The target was the ribosome-associated translation inhibitor RaiA from a Dependentiae bacterium, or possibly one domain of it. Its binding site comprised helical residues (P14, V15, E18, F19, K22, M75, Y76, Q77 and D80), strand residues (N46 and H53) and loop residues (M10, T13, P73 and E74).

Target sequence: MQKRIVYKGMESTPVLEEFANKHLEKVEKLLDPQRTPIVIDLVLENAAVHSHHKVTLSLKTPEYNLIASHEGPEMYQEIDRVTDKMVREIRRAKERLDSIHKGKNDN

The binder was a 115-residue nanobody, numbered sequentially rather than by an antibody scheme.

Starting sequence: EVQLVESGGGLVQAGESLRLSCAASGSIPSNPVWGWYRQPPGKQREGVAAIAPFDFTLYAESVKGRFAISKANAKNTVYLQMNSLRPEDTAVYYCKVFNPSSGYWGQGTQVTVSS

Co-folded model of the target and the binder:
Amino acid sequence: MQKRIVYKGMESTPVLEEFANKHLEKVEKLLDPQRTPIVIDLVLENAAVHSHHKVTLSLKTPEYNLIASHEGPEMYQEIDRVTDKMVREIRRAKERLDSIHKGKNDN
Amino acid sequence: EVQLVESGGGLVQAGESLRLSCAASGSIPSNPVWGWYRQPPGKQREGVAAIAPFDFTLYAESVKGRFAISKANAKNTVYLQMNSLRPEDTAVYYCKVFNPSSGYWGQGTQVTVSS
């Protein structure tokens, strides 16, 4: 697994990095660790304007090529929201894959 | 502008406890992280404990199980309960309040632990 956290317009802090890693665990738990490569990129962007913190999460595996993002006034909340959004995107992608496999089996 | 006032420092014996307080006034950063840092004699400032949004806490390994950070949001105050103090905990302790855009430091309070 290749996991990277990128900080733009801000410095990392130990508490922010640990918070982000803890939230990424929700995404990691849905993945098959044997289906490599697994590439996870989390981009934390802070703008000078109070209401513009952008969080972007990218997931690339043999099964998934997904991106989720969220903007808002509070970085920790945006991390929480983006990771929840990615969890939902993975679940939807799994449902689509299951439907494709079932369709192939019926033919 | 934010002003931070630390209190509760002093001289104690090894094994004793202290409670530090940090009261903030002024325009506190939104959704802040509160942190306690320390500077031991002749050493660089190091992180001790932090409390972030969603009550997420982080402690330095050397203080885990002995120190506890807490906050009273209605008072804009953060606390550091320091138990089982050791001579190596001797330092000037600083409070910091910050978010990604801004950060403010207190002036520090001396903690001295004699053996």

All structures and binding changes were predicted computationally, and none was confirmed by measurement. Each variant was built on, and compared with, the best design so far, termed the working design.

The substitution P100K replaced a CDR3 proline that lay against target M10 and H53. Its predicted effect was to weaken binding greatly. No reliable pose was obtained. A flexible, charged lysine was probably a poor replacement for a compact, nonpolar ring at this position.

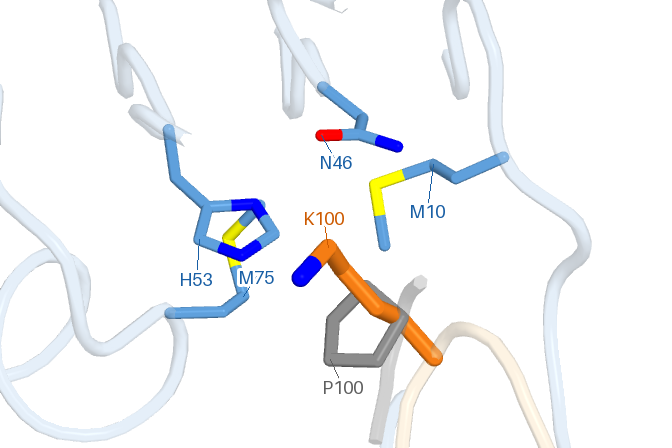
P100K is shown with target M10, N46, H53 and M75, with the old side chain in gray, the new one in orange and target residues in blue. Each close-up shows one of several predicted models, with close polar atoms joined by dashes; a bond that most other predictions lack is treated as absent in the text.

In CDR2, A52L enlarged an alanine that touched target Y76. Taken on its own, it appeared to strongly disfavor predicted binding. The variant could not be placed with confidence, perhaps because the space beside the tyrosine held a methyl group but not a branched leucine.

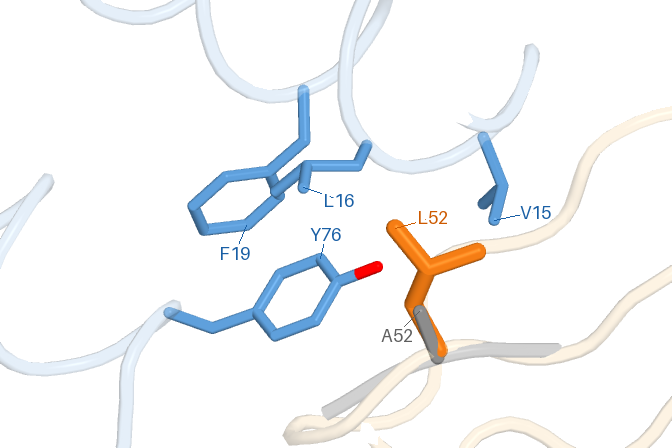
A52L, laid onto the earlier design's pose, is shown with target V15, L16, F19 and Y76.

F56K exchanged a CDR2 phenylalanine that rested on target V15, E18 and F19. In terms of predicted binding, it was a large step backward from the working design. The complex was left without a dependable model. Although lysine could in principle pair with target E18, that prospect apparently did not compensate for the loss of a broad nonpolar surface.

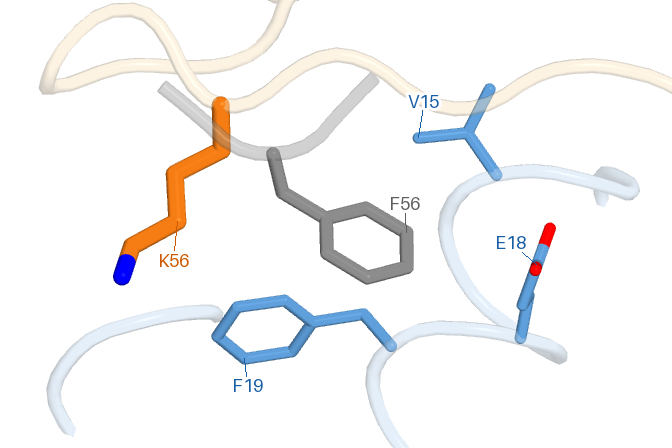
F56K is shown with target V15, E18 and F19.

F56N replaced the same ring, which covered target V15, E18 and F19, with a small neutral amide. Relative to the working design, predicted affinity was sharply lowered. The binding mode was again uncertain. Because charged and neutral replacements both fared poorly, the loss of hydrophobic packing was the likelier common cause.

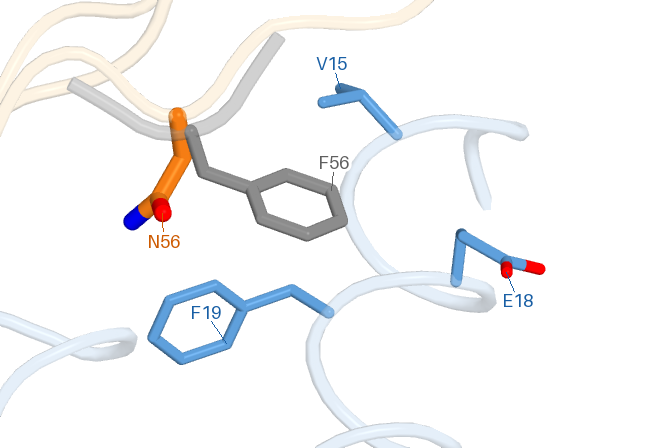
F56N, laid onto the earlier design's pose, is shown with target V15, E18 and F19.

In CDR1, V33F put an aromatic ring in place of a valine that contacted target V15 and Y76. Upon this substitution, the complex was predicted to form far less readily. No convincing arrangement of the two chains emerged, suggesting that the ring was too large for the space between these target residues.

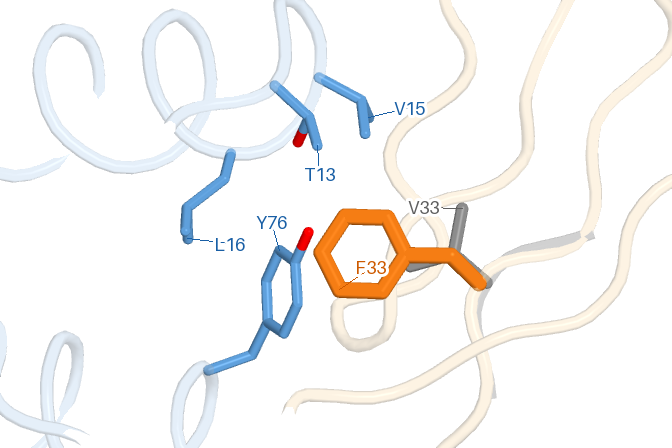
V33F, laid onto the earlier design's pose, is shown with target T13, V15, L16 and Y76.

S101Q lengthened a CDR3 serine that only grazed target N46. With this substitution, the binder ranked far below the working design in predicted binding. The glutamine nevertheless formed a hydrogen bond to target H53. The contacts did not explain the decline, but they showed that a new hydrogen bond need not make a better design.

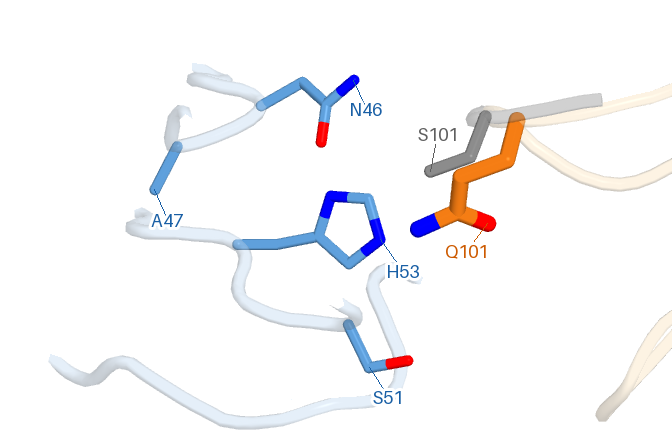
S101Q is shown with target N46, A47, S51 and H53.

V33M introduced a longer, unbranched side chain where the binder's valine met target V15 and Y76. The expected effect was a severe weakening of binding. No pose could be assigned with confidence. Methionine is flexible and hydrophobic, so its resemblance to phenylalanine in outcome pointed to excess size as the problem.

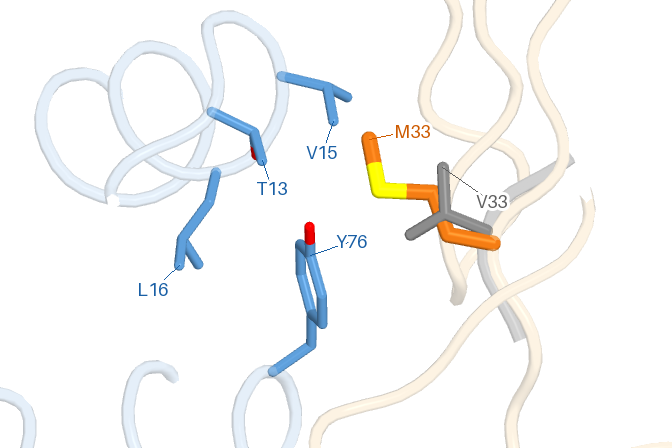
V33M, laid onto the earlier design's pose, is shown with target T13, V15, L16 and Y76.

P53I replaced a CDR2 proline that sat against target Y76. By itself, the substitution appeared highly unfavorable to predicted binding, and the variant had no well-defined pose. Isoleucine preserved nonpolar character but lacked proline's backbone constraint, which may have held this turn in shape against the tyrosine.

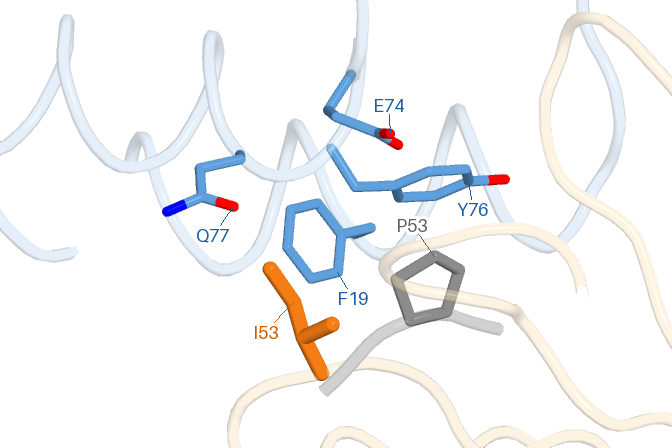
P53I, laid onto the earlier design's pose, is shown with target F19, E74, Y76 and Q77.

One variant combined N31F in CDR1 with P100S in CDR3. The asparagine had touched target E74, and the proline target M10 and H53. For predicted binding, the pair was a step backward from the working design. Binder F31 lay against target E74 and Q77, while binder S100 packed on target H53 and formed hydrogen bonds to H53, E74 and the backbone of M75. Binder P53 also reached target F19, and binder N99 hydrogen-bonded to target E74. However, binder A50 and F56 lost target V15, and binder A52 lost target Y76. The added polar contacts may have come at the expense of hydrophobic packing, though the effects of the two substitutions could not be separated.

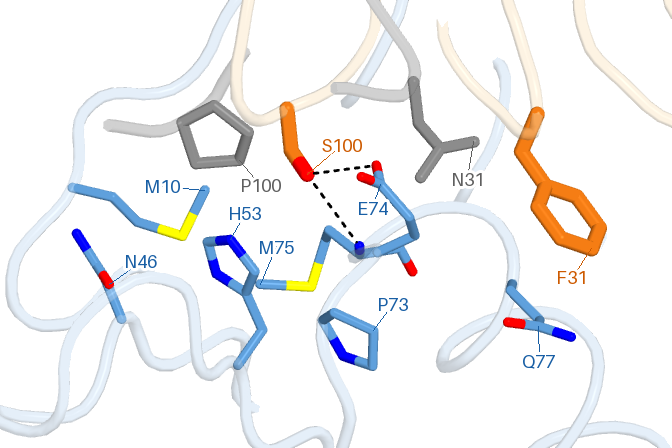
P100S and N31F are shown with target M10, N46, H53, P73, E74, M75 and Q77.

N31R placed a positive charge where the binder's asparagine touched target E74. Predicted affinity was lowered relative to the working design. The arginine lay against the glutamate without forming a salt bridge, and binder S101 gained a hydrogen bond to target S51. A nearby opposite charge thus did not guarantee pairing, and the added bulk may have been a liability at this position.

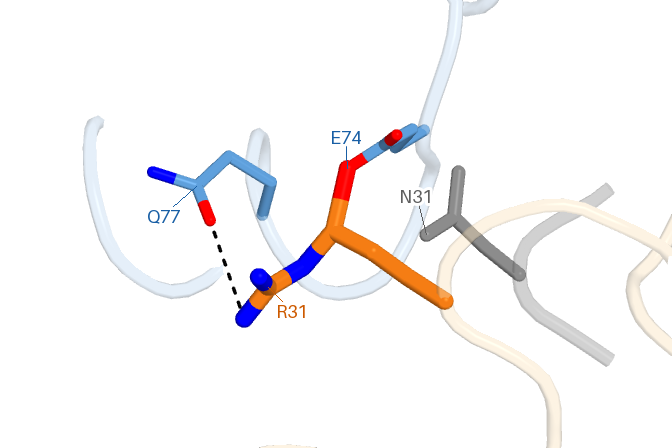
N31R is shown with target E74 and Q77.

P53H and L58F were introduced together in CDR2, where the proline had contacted target Y76 and the leucine target P14, V15 and E18. Upon these substitutions, the modelled complex formed much less readily. Its geometry was unreliable. Loss of the proline, as in P53I, could have been sufficient, so the effect of phenylalanine at binder position 58 remained unknown.

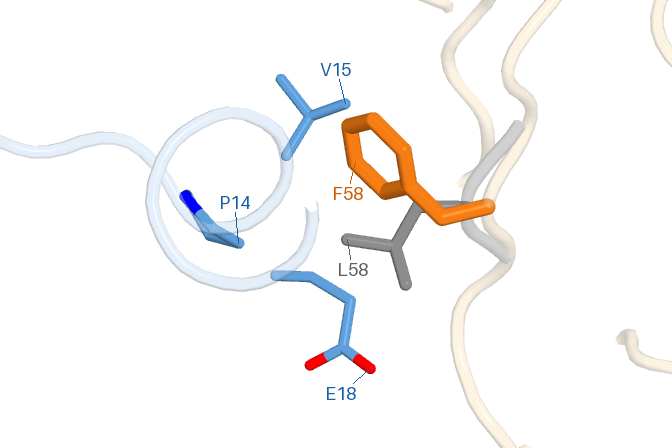
L58F, laid onto the earlier design's pose, is shown with target P14, V15 and E18.

F56W and P100M enlarged two binder residues, the phenylalanine on target V15, E18 and F19 and the proline on target M10 and H53. With both, the variant was predicted to rank far below the working design as a binder. No trustworthy pose was found. Both replacements were hydrophobic, which suggested that shape also mattered at one or both positions.

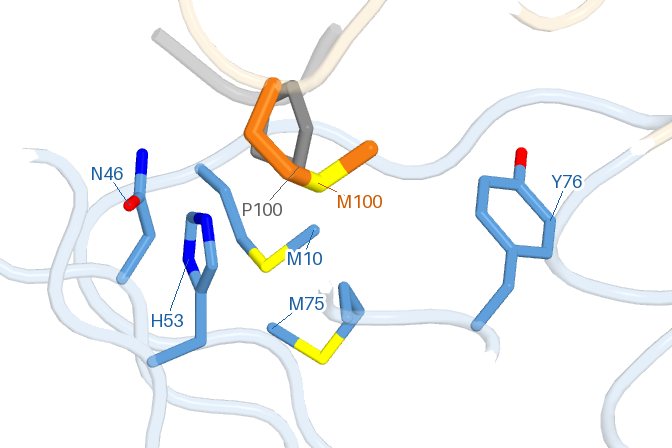
P100M is shown with target M10, N46, H53, M75 and Y76.

F54G and L58S trimmed two CDR2 side chains. The phenylalanine had contacted target F19, Y76, Q77 and D80, and the leucine target P14, V15 and E18. Together they were predicted to weaken binding drastically. The variant did not settle into a clear pose, probably because much of the nonpolar surface facing the target helices had been removed. Neither substitution's share could be determined.

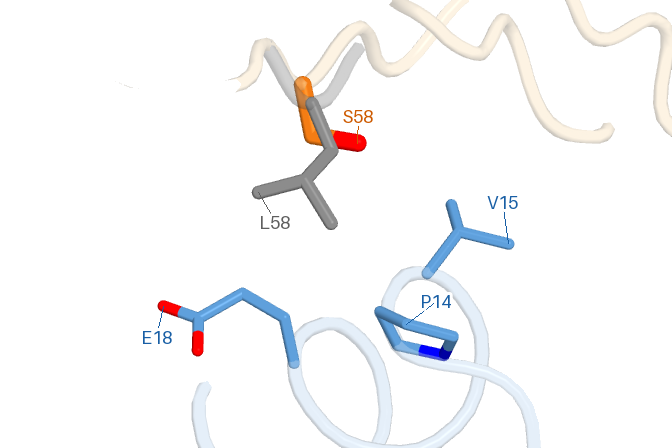
L58S, laid onto the earlier design's pose, is shown with target P14, V15 and E18.

P100L put a branched hydrophobic residue in place of the binder proline that touched target M10 and H53. Taken alone, it appeared to disfavor predicted binding. The leucine retained target M10 and reached M75 but no longer packed on H53, while binder A50 and F56 lost target V15. The same V15 contacts had disappeared in the variant carrying P100S, so the proline may have helped to seat the binder as a whole.

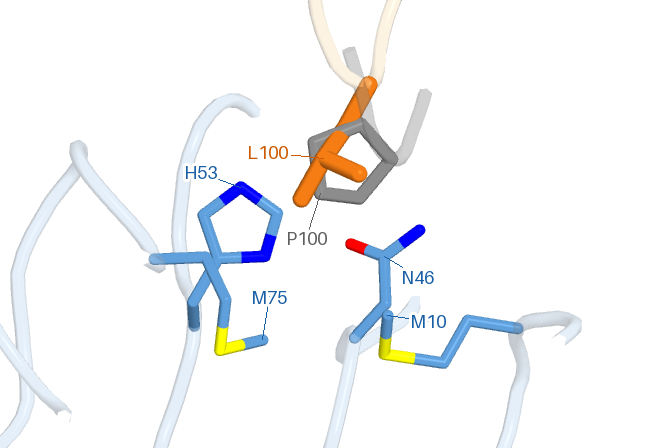
P100L is shown with target M10, N46, H53 and M75.

V33A shortened the CDR1 valine that contacted target V15 and Y76. In terms of predicted binding, it was an improvement, and the variant became the working design. The alanine kept target Y76 but gave up V15. Binder S30 gained side-chain and backbone hydrogen bonds to target E74, binder A52 reached target F19, and binder N31 lost its packing on target E74. Read alongside V33F and V33M, this suggested a tight space in which a smaller residue let the neighboring loops settle more favorably.

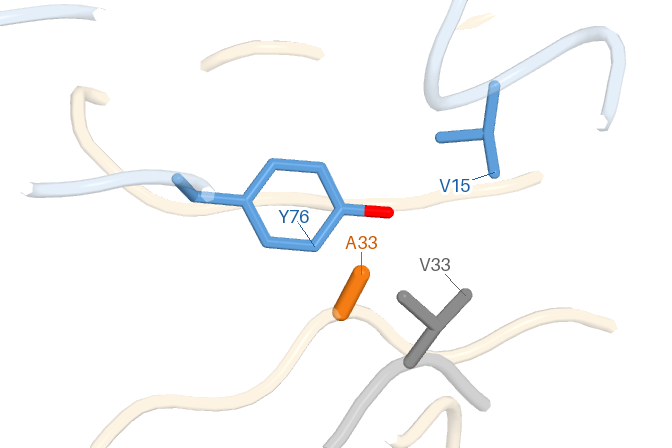
V33A is shown with target V15 and Y76.

S30R, made on the design carrying V33A, replaced the CDR1 serine that hydrogen-bonded to target E74 through its side chain and backbone. Relative to the working design, predicted affinity was raised, and the substitution was retained. The arginine packed against target E74 and formed a salt bridge with it. Binder N31 gained packing and a hydrogen bond with the same glutamate, binder A33 touched target V15, and a backbone hydrogen bond between binder P100 and target Y76 was lost. The contrast with N31R suggested that position 30 offered the better geometry for charge pairing, although the two were tested in different backgrounds.

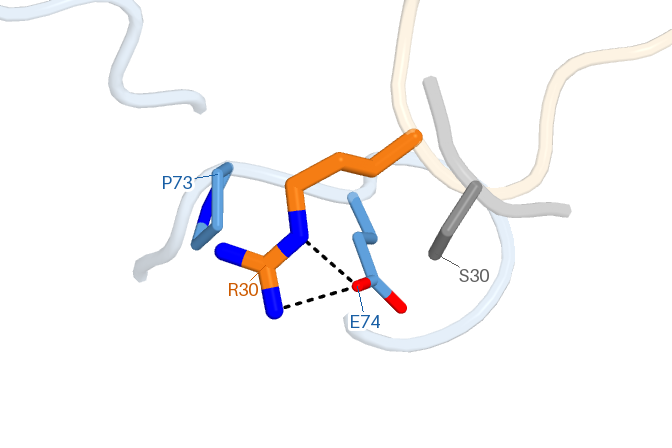
S30R is shown with target P73 and E74.

F54N replaced the CDR2 phenylalanine that, in the design carrying V33A and S30R, lay against target F19, Q77 and D80. Upon this substitution, the complex was expected to form far less readily. No credible pose remained. Despite the polar neighbors, a small amide apparently could not replace the ring's packing against target F19, in keeping with the variant that contained F54G.

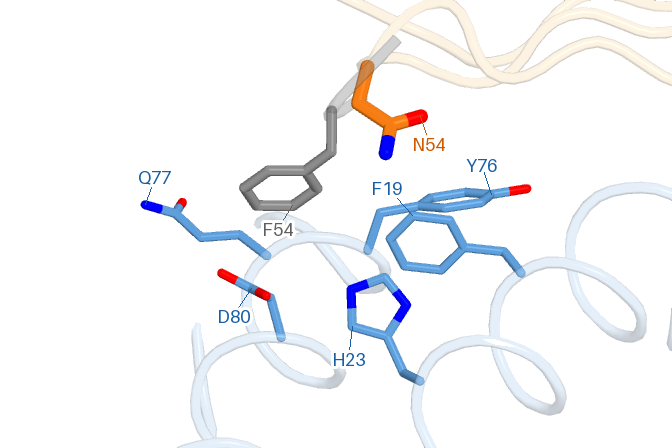
F54N is shown with target F19, H23, Y76, Q77 and D80.

N31G and S102A were made together. The CDR1 asparagine had packed against and hydrogen-bonded to target E74, whereas the CDR3 serine had no consistent target contact. With this pair, the binder ranked above the working design in predicted binding, and both substitutions were kept. Binder G31 only brushed target E74 and Y76, and binder A102 also made no stable contact. Binder L58 gained packing on target V15, and binder S101 a hydrogen bond to target N46. Packing was lost between binder R30 and target E74, binder A33 and target V15, and binder A52 and target F19. Glycine may have eased the conformation of CDR1, but the contacts gave no clear explanation, and neither substitution could be credited alone.

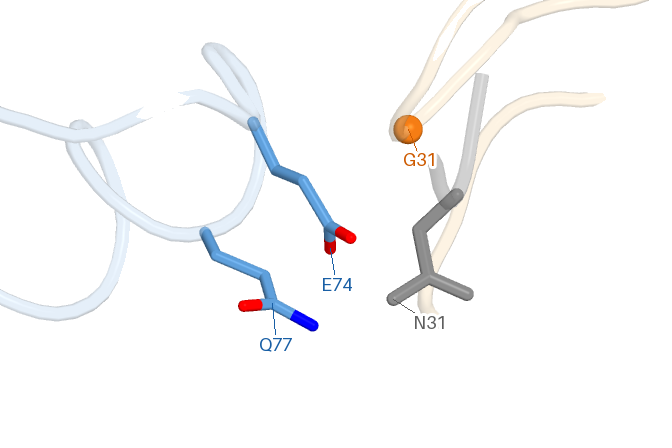
N31G is shown with target E74 and Q77.

The best design overall carried S30R, N31G, V33A and S102A. Its predicted binding was far better than that of the starting design, and its interface was modelled with confidence.

Final sequence: EVQLVESGGGLVQAGESLRLSCAASGSIPRGPAWGWYRQPPGKQREGVAAIAPFDFTLYAESVKGRFAISKANAKNTVYLQMNSLRPEDTAVYYCKVFNPSAGYWGQGTQVTVSS

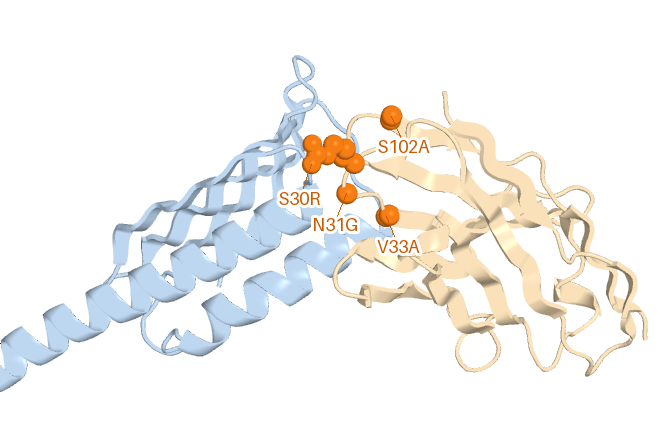
The final complex is shown with the target in pale blue, the binder in pale orange and the side chains that differ from the start as orange spheres.

Overall, the predictions favored a binder that covered the target's helical surface with hydrophobic CDR2 side chains. Binder F54 lay on target F19, Q77 and D80, and binder F56 on target V15, E18, F19 and K22. Phenylalanine was preferred to the polar replacements tested at both positions. Binder L58 covered target P14, V15 and E18, although it was never varied alone. Binder A50 on target V15 and binder F98 on target T13 and V15 added packing but were not varied.

Around target Y76, the predictions favored compact residues: alanine at binder positions 33 and 52 and proline at 53. In CDR3, they favored proline at 100, against target M10, N46, H53 and M75, and serine over glutamine at 101, beside target N46. Target E74 was best served by a salt bridge from arginine at binder position 30, with glycine at 31 in the best design. The changes to avoid, on these predictions, were added bulk at binder positions 31, 33 and 52, loss of either interface proline, and polar residues in place of the CDR2 phenylalanines.